# A nanobody against a Bordetella DUF3168 protein

The target is a DUF3168 domain-containing protein from Bordetella.

Target sequence: MNQWEVQVAIYQRLTTDAPVVSLVGTRVYDDVPQNTVFPYIVIGEASAVEWSQDCGLGADTDVVIHVWDRPSQAGGPQGRKRTKQILQAVYESLHRYNLPIDDTYCVDLQATFQETFLDPDGITRHGVIRFRLLTTYS

Starting nanobody, numbered sequentially along the chain: QVQLVESGGGLVQAGGSLRLSCVVSGSISSNTAMGWYRQAPGKQRELVAAINNDGSTSYVDSVKGRFTISKDNAKKTVYLQMNSLKPEDTADYFCNLVEFGSFGGDVWGQGTQVTVSS

Structure prediction before any mutation:
């Protein structure tokens, strides 16, 4: 199961899809740098379960994507609107997209869950969207 | 260890053109995205254009059709060709590199000032 290649494929898609880039720019990470400017996206760890059929092996992979946002000096918080806009852009970028991954076929990629939260600090907005990715080896 | 050095900014009349360059020093992996951002006084830094390692590009609507991002992998240089410049394009322009899976994978240049006079 090629969990890292799944995260890399998602990274490459999100950093080239104009609706996503217009909201977060290049700020798509696996490990967030210090002093990162809001908003940004974090591609969480992938977890996979082996999946087999008559003709071969594949994977059923769960990936969590996080959106972080905070009021800026140039403007105050607008509730969770921008967080939800970024979640919608990620949804449309990935939901049922045929994600190119080396040496595997993307059978299906579906959003399974999304939610927004306000962090305990009262100012940081956190969005979560989960995807299920079914793949097979050729 | 990765450093970015911008050049090519300056003063230009409205309707004019400039080409910004961003030279990358150090080693980078294939899992990178690079971009140009700009920051006008009193405003947040905003994306202008992005390019990933496969050459795919993206632009914000305000510059689409006027600006072109490109790269030369042999020279490790990313360019921003800016045509039909407007006074509202006046800003500090910053080159950015994000490397997925690397410690501290968010690198910025020092910036280059672009001023567009009316």
């Amino acid at each position: 199961m090629n969990q890292w290649e799944v995260q890399v494929a998602i990274y490459q898609r999100l950093t080239t899809d104009a609706p996503v880039v217009s909201l977060v720019g290049t700020r798509v990470y696996d490990d967030v740098p210090q002093n990162t400017v809001f908003p940004y996206i974090v591609i969480g760890e992938a977890s996979a379960v082996e999946w087999s059929q008559d003709c071969g092996l594949g994977a059923d992979t769960d990936v969590v994507i996080h959106v972080w946002d905070r009021p800026s000096q140039a403007g105050g918080p607008q509730g969770r609107k921008r967080t939800k806009q970024i979640l919608q852009a990620v949804y449309e970028s990935l939901h049922r997209y045929n994600l190119p991954i080396d040496d595997t076929y993307c059978v299906d990629l579906q959003a399974t869950f999304q939610e927004t939260f306000l962090d305990p600090d009262g100012i940081t907005r956190h969005g979560v969207i989960r995807f299920r990715l079914l793949t097979t080896y050729s | 260890q990765v450093q970015l050095v911008e050049s090519g900014g300056g003063l230009v009349q409205a309707g004019g053109s400039l080409r910004l360059s961003c030279v990358v020093s150090g080693s980078i992996s294939s899992n990178t995205a690079m971009g140009w951002y700009r920051q006008a006084p009193g405003k947040q830094r905003e994306l202008v254009a992005a390019i990933n390692n496969d050459g795919s590009t993206s632009y914000v609507d305000s510059v689409k059709g006027r600006f072109t991002i490109s790269k030369d992998n042999a020279k490790k240089t990313v360019y921003l060709q800016m045509n039909s410049l407007k006074p509202e394009d006046t800003a500090d322009y910053f080159c950015n590199l994000v490397e997925f899976g690397s410690f501290g994978g968010d690198v910025w240049g020092q910036g280059t000032q672009v001023t567009v006079s009316s």

All structures and effects on binding described here are computer predictions, and none is a laboratory measurement.

## The binder's CDR3 and CDR2 loops

The first trial puts glycine in place of Asp106, in the binder's CDR3, and the calculation disfavors it. The mutation removes a negative charge and loosens the backbone. Neither design docks in a reliable orientation, so no contact explains the difference. The starting sequence remains the baseline, the best design so far and the one on which each mutation is made.

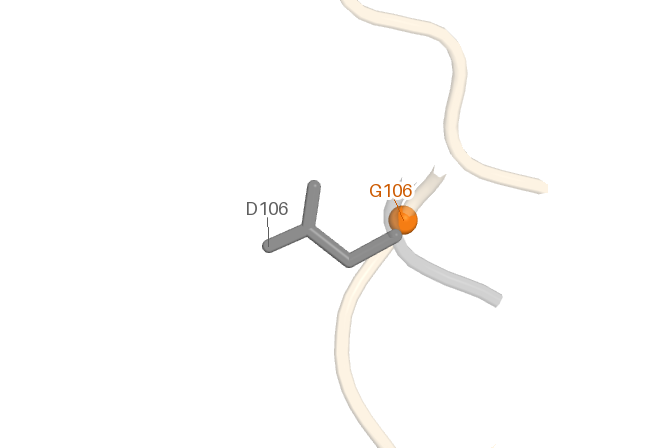
Glycine in place of Asp106, with the old binder laid onto the new pose and no target residue near enough to draw; close-ups show the old side chain in gray, the new in orange and target residues in blue. In every panel, a dashed line is a polar contact in that particular model; the text counts only contacts that most of the models share.

Leucine in place of Phe100, also in CDR3, is disfavored. The position stays hydrophobic but trades a flat ring for a smaller, branched side chain. The binder's placement is uncertain with either residue.

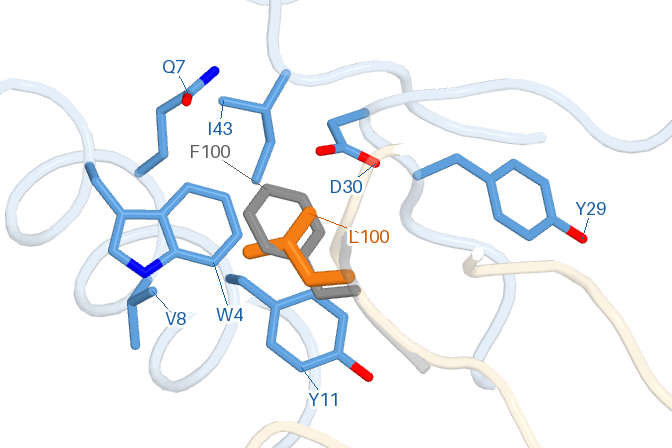
Leucine in place of Phe100, with target residues including Trp4, Tyr11 and Tyr29.

Next door, serine in place of Gly101 is disfavored by the calculation. Serine adds a hydroxyl and restricts the shapes the loop can take, but without a trustworthy complex neither effect can be tied to the result.

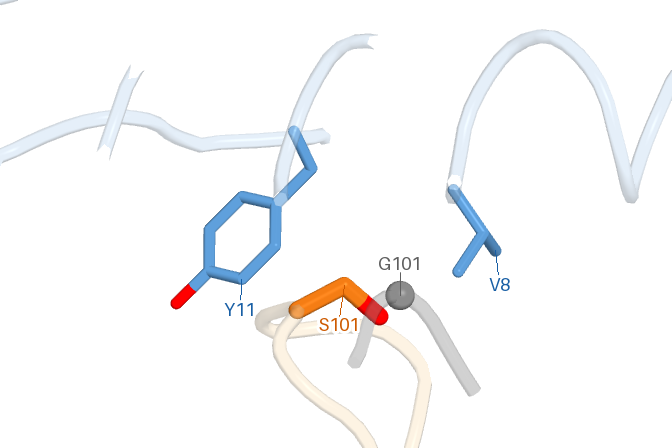
Serine in place of Gly101, with the old binder laid onto the new pose, beside the target's Val8 and Tyr11.

In CDR2, the calculation disfavors tyrosine in place of Asn52. A compact amide gives way to a bulky aromatic ring, and the binding mode stays unresolved.

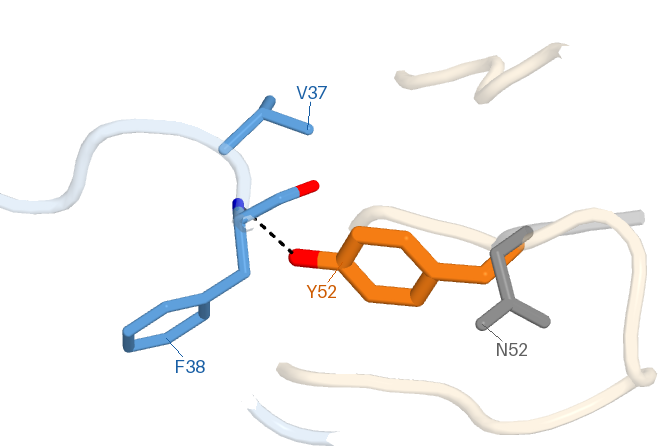
Tyrosine in place of Asn52, with the old binder laid onto the new pose, beside the target's Val37 and Phe38.

Back in CDR3, lysine in place of Phe100 is disfavored. It puts a flexible, positively charged chain where a nonpolar ring stood, and again yields no dependable contacts to interpret.

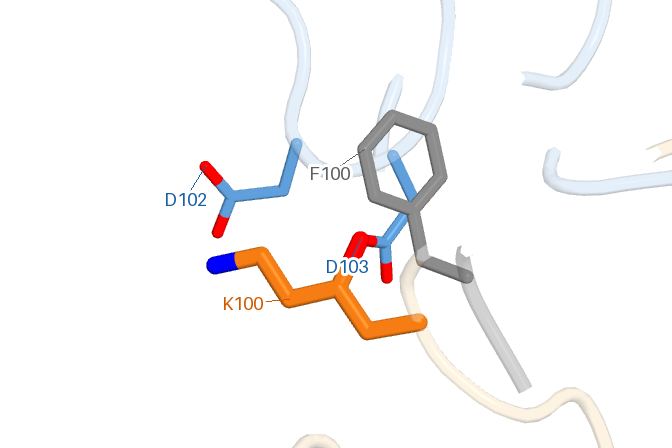
Lysine in place of Phe100, with the old binder laid onto the new pose, beside the target's Asp102 and Asp103.

A trial of leucine in place of Ala50, at the start of CDR2, comes out disfavored. The extra hydrophobic bulk does not settle the binder on any site.

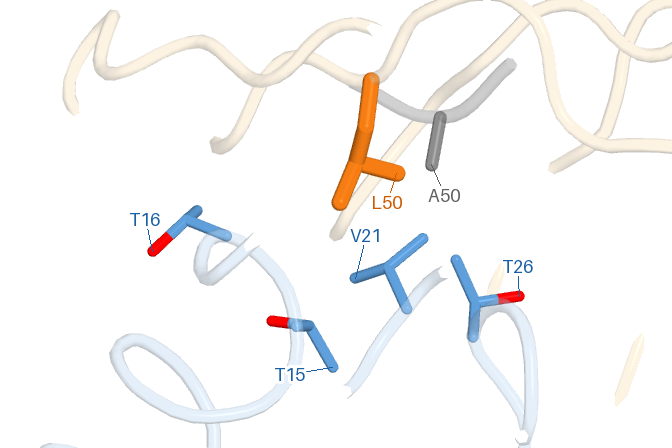
Leucine in place of Ala50, with the target's Thr15, Thr16, Val21 and Thr26.

Isoleucine in place of Phe100 is disfavored as well, and the docking remains uncertain. With leucine and isoleucine both falling short, hydrophobicity alone seems insufficient at this CDR3 position.

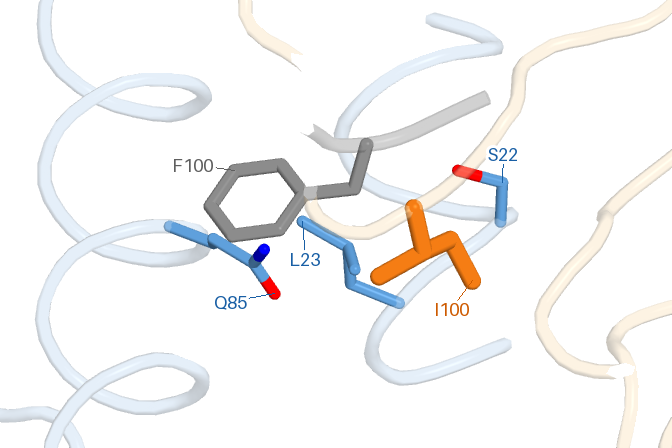
Isoleucine in place of Phe100, with the old binder laid onto the new pose, beside the target's Ser22, Leu23 and Gln85.

Glycine in place of Ser56, in CDR2, is favored by the calculation. The binder now takes up a well-defined position, against the helix near the target's N-terminus and a loop further along the chain. Gly56 itself only grazes the target's Thr16, so direct contact is unlikely to explain the gain. Glycine can adopt backbone angles that strain other residues, and it may let CDR2 turn in a way that fits against the helix. This design becomes the baseline.

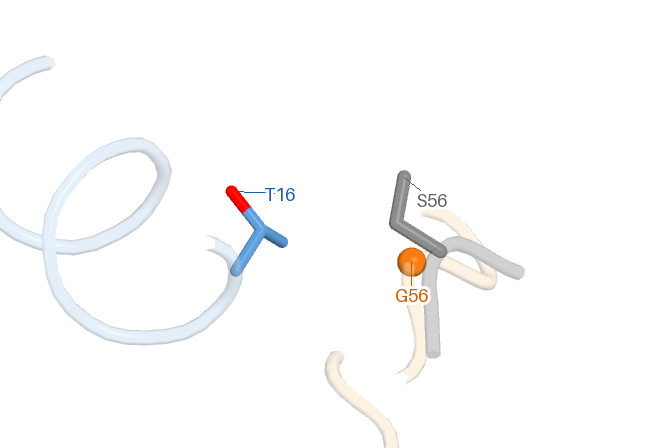
Glycine in place of Ser56, with the target's Thr16.

## Around the target's Thr26 and Tyr29

Tyrosine in place of Met34, in CDR1, leaves the prediction essentially unchanged. Both residues make only glancing contact with Thr26 in the target's loop. This side chain usually points into the core of a nanobody, which may be why the ring adds nothing to the interface. The baseline keeps methionine.

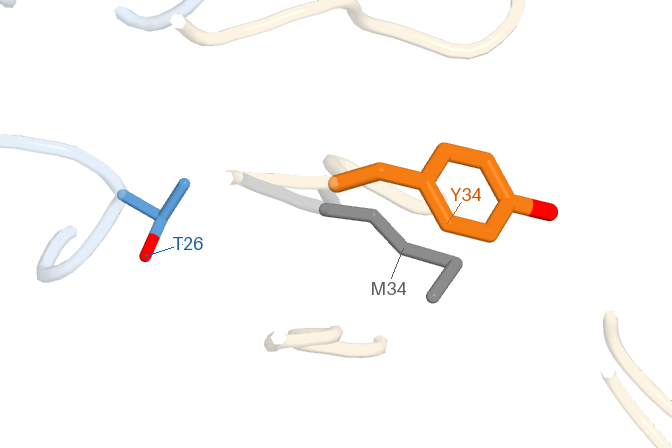
Tyrosine in place of Met34, with the target's Thr26.

The calculation disfavors serine in place of Asp106. In the baseline, this CDR3 aspartate hydrogen-bonds to the target's Tyr29 and lies against both Tyr29 and Pro33. With serine, the binder can no longer be placed reliably. A carboxylate is a good acceptor for a tyrosine hydroxyl, whereas serine is shorter and uncharged. Losing that pairing is a plausible cause, and it is consistent with the earlier result for glycine.

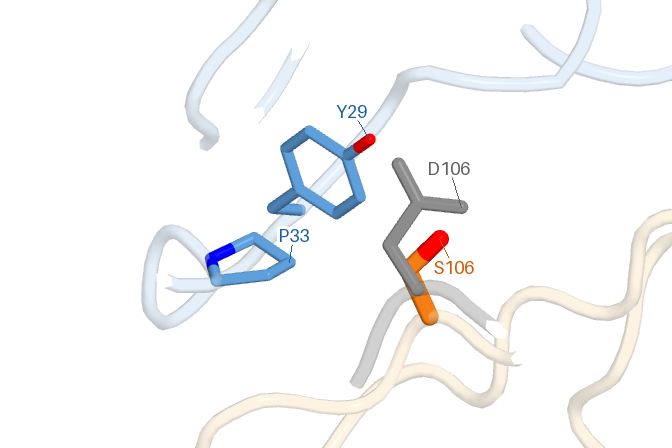
Serine in place of Asp106, with the target's Tyr29 and Pro33.

## Along the target's N-terminal helix

Arginine in place of Asn52 is disfavored. The CDR2 asparagine forms hydrogen bonds with the backbone of the target's Gln12 and with Thr15, and it rests against Thr16. The arginine variant has no well-defined binding mode. A short amide can both donate and accept hydrogen bonds close to the helix surface, and arginine, like the tyrosine tried before, is probably too large for that role.

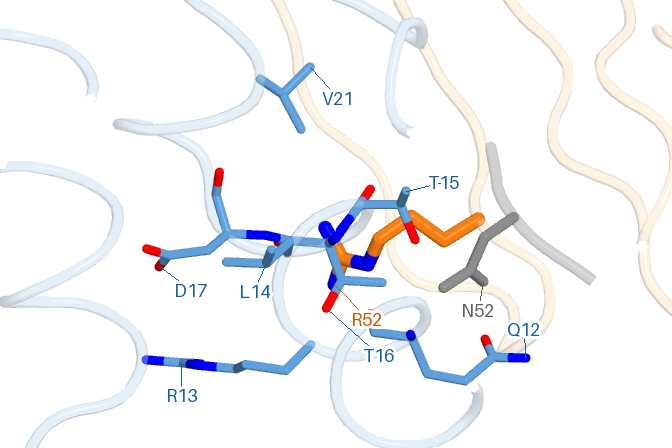
Arginine in place of Asn52, with the variant laid onto the earlier design's pose, beside target residues including Gln12, Thr15 and Thr16.

With phenylalanine in place of Asn31, in CDR1, the calculation shows no clear preference. The asparagine lies against the target's Val8, and so does the ring. A nonpolar partner might be expected to suit valine better, but the larger side chain picks up no further contact, and it is not adopted.

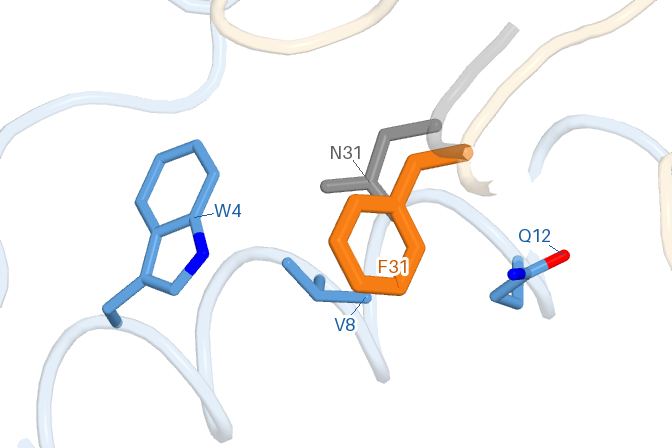
Phenylalanine in place of Asn31, with the target's Trp4, Val8 and Gln12.

Histidine in place of Phe100 is strongly disfavored by the calculation. The baseline's phenylalanine nestles among the target's Trp4, Gln7, Val8 and Tyr11 on the helix, Tyr29 and Asp30 in the loop, and Ile43 on a strand. With histidine, the predicted complex becomes unreliable.

This pocket is rich in aromatic and aliphatic side chains. Histidine keeps a flat ring, but a smaller one, with nitrogens that need hydrogen-bond partners when buried. Together with the results for leucine, isoleucine and lysine, obtained before the binder had a defined position, this suggests that the pocket needs a side chain that is both aromatic and nonpolar.

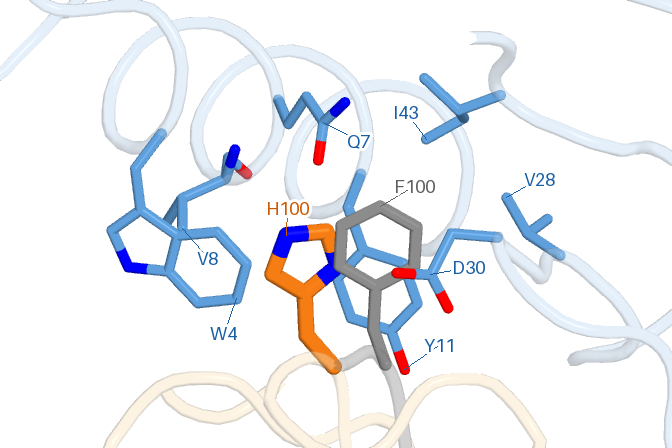
Histidine in place of Phe100, with target residues including Trp4, Val8, Tyr11 and Ile43.

Serine in place of Asn31 is neither favored nor disfavored. The packing against the target's Val8 gives way to light brushes with Val8, Tyr11 and Gln12, while the binder's Phe103 gains a contact with the target's Asp31. Since a small polar residue and a large aromatic one both do about as well as asparagine, position 31 of the binder appears tolerant. Asparagine stays.

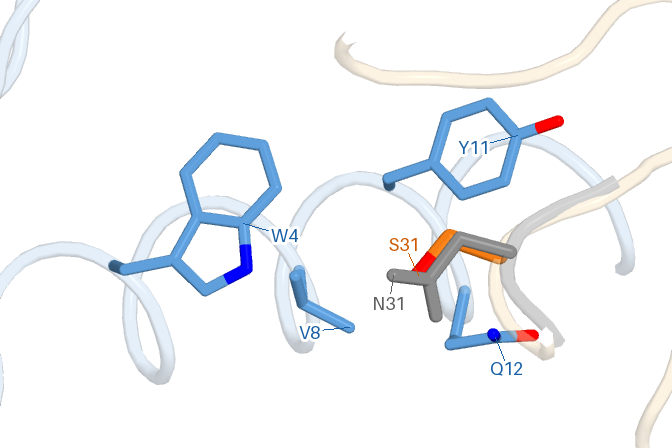
Serine in place of Asn31, with the target's Trp4, Val8, Tyr11 and Gln12.

The calculation strongly favors leucine in place of Asp54, in CDR2. The aspartate scarcely reaches the target's Gln12, whereas leucine packs against it. Although glutamine has a polar tip, its methylene groups offer a surface for a nonpolar neighbor. The mutation also removes a charge that may be costly to strip of water near the helix. Either effect could contribute, and this trial does not separate them. Leu54 joins Gly56 in the baseline.

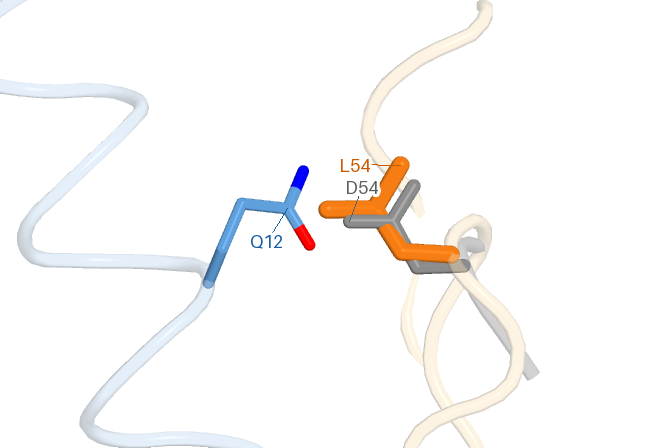
Leucine in place of Asp54, with the target's Gln12.

## CDR1 between the target's helix and loop

Glutamate in place of Gly35, at the end of CDR1, is strongly disfavored. The glycine lightly touches the target's Thr26, and with glutamate the binder loses its defined position. Having no side chain probably lets the target's loop approach closely here. Glutamate would bring both bulk and a negative charge into that narrow space.

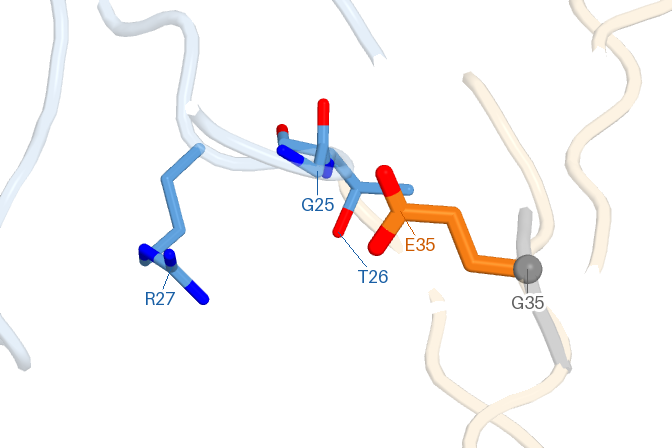
Glutamate in place of Gly35, with the variant laid onto the earlier design's pose, beside the target's Gly25, Thr26 and Arg27.

Tyrosine in place of Thr32, also in CDR1, is favored. Old and new residues alike only skim the target's Tyr11, and the binder's Asp106 loses its packing against the target's Pro33, so the contacts do not account for the gain. The ring may help support the shape of CDR1, though that is conjecture. Tyr32 is carried forward with Leu54 and Gly56.

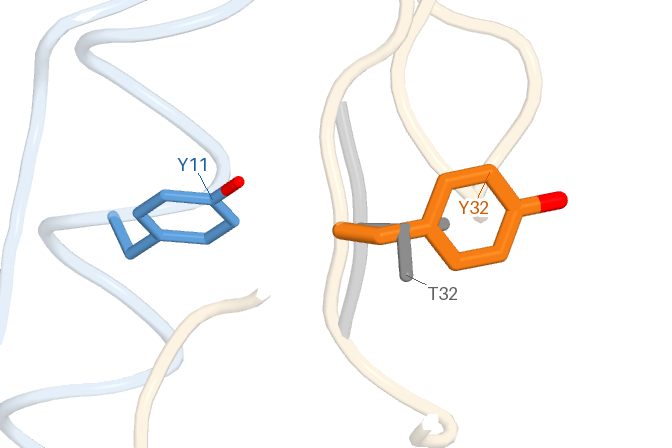
Tyrosine in place of Thr32, with the target's Tyr11.

Proline in place of Tyr32 is strongly disfavored by the calculation. The faint contact with the target's Tyr11 persists, but over in CDR2, Asn52 loses its hydrogen bond to the target's Thr15 and gains packing against Thr16. Unlike threonine and tyrosine, proline has a constrained backbone and no amide hydrogen. It may distort CDR1 enough to shift the neighboring loop along the helix. The baseline keeps tyrosine.

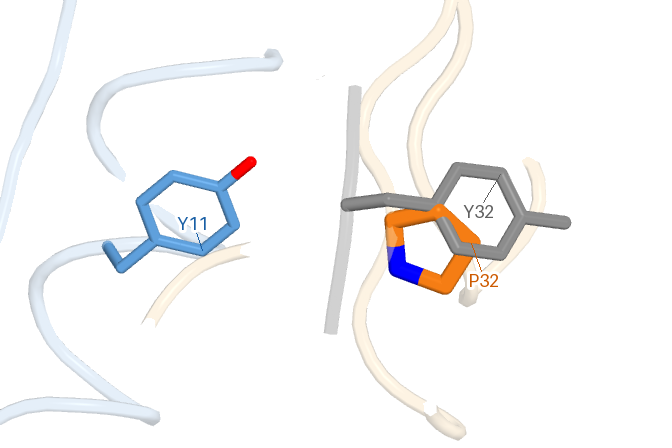
Proline in place of Tyr32, with the target's Tyr11.

## The complex as a whole

The best design overall carries Tyr32, Leu54 and Gly56. The calculation strongly favors it over the starting nanobody and predicts its interface with confidence.

Final sequence: QVQLVESGGGLVQAGGSLRLSCVVSGSISSNYAMGWYRQAPGKQRELVAAINNLGGTSYVDSVKGRFTISKDNAKKTVYLQMNSLKPEDTADYFCNLVEFGSFGGDVWGQGTQVTVSS

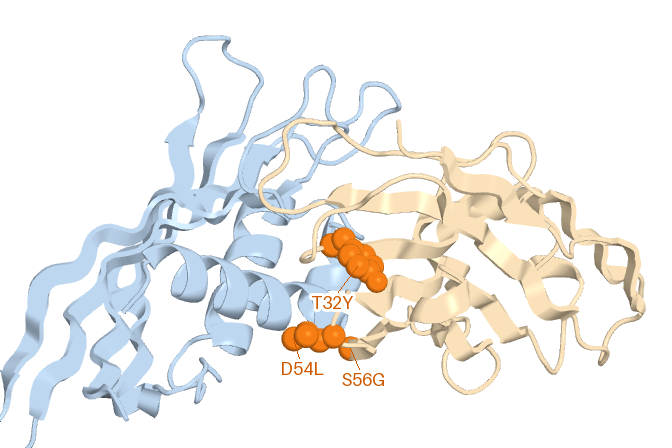
The whole final complex, with the target in pale blue, the binder in pale orange and the side chains that differ from the start as orange spheres.

## What this target asks of a binder

The predictions favor a binder that spans the target's N-terminal helix and the loop bearing Thr26 and Tyr29. Between them, the pocket lined by the target's Trp4, Val8, Tyr11, Tyr29 and Ile43 prefers phenylalanine at binder position 100 to every alternative tried. Nearby, aspartate at 106 supplies a hydrogen-bond partner for the target's Tyr29.

Along the helix, the predictions favor a compact amide at binder position 52, bonding to the target's Gln12 and Thr15, and a nonpolar leucine at 54 against Gln12. Glycine at 56 and tyrosine at 32 are also preferred, perhaps for their effect on loop shape. The binder's Asn31 and Asn53 add hydrogen bonds to Gln12, although position 31 tolerates change, as does 34.

Other modelled contacts come from binder residues that were never varied. The backbone of Ala33 hydrogen-bonds to the target's Tyr11, while Tyr37 and Asn96 bond to Thr26. Ser58 bonds to the backbone of the target's Thr16, Leu47 covers Val21 and Gly25, and Val98 lies against Thr26 and Tyr29.

In the binder, the predictions argue against aliphatic or polar replacements for Phe100, large side chains at 52 and shortening Asp106. They also disfavor glutamate at 35, proline at 32 and, with less structural evidence, leucine at 50 and serine at 101.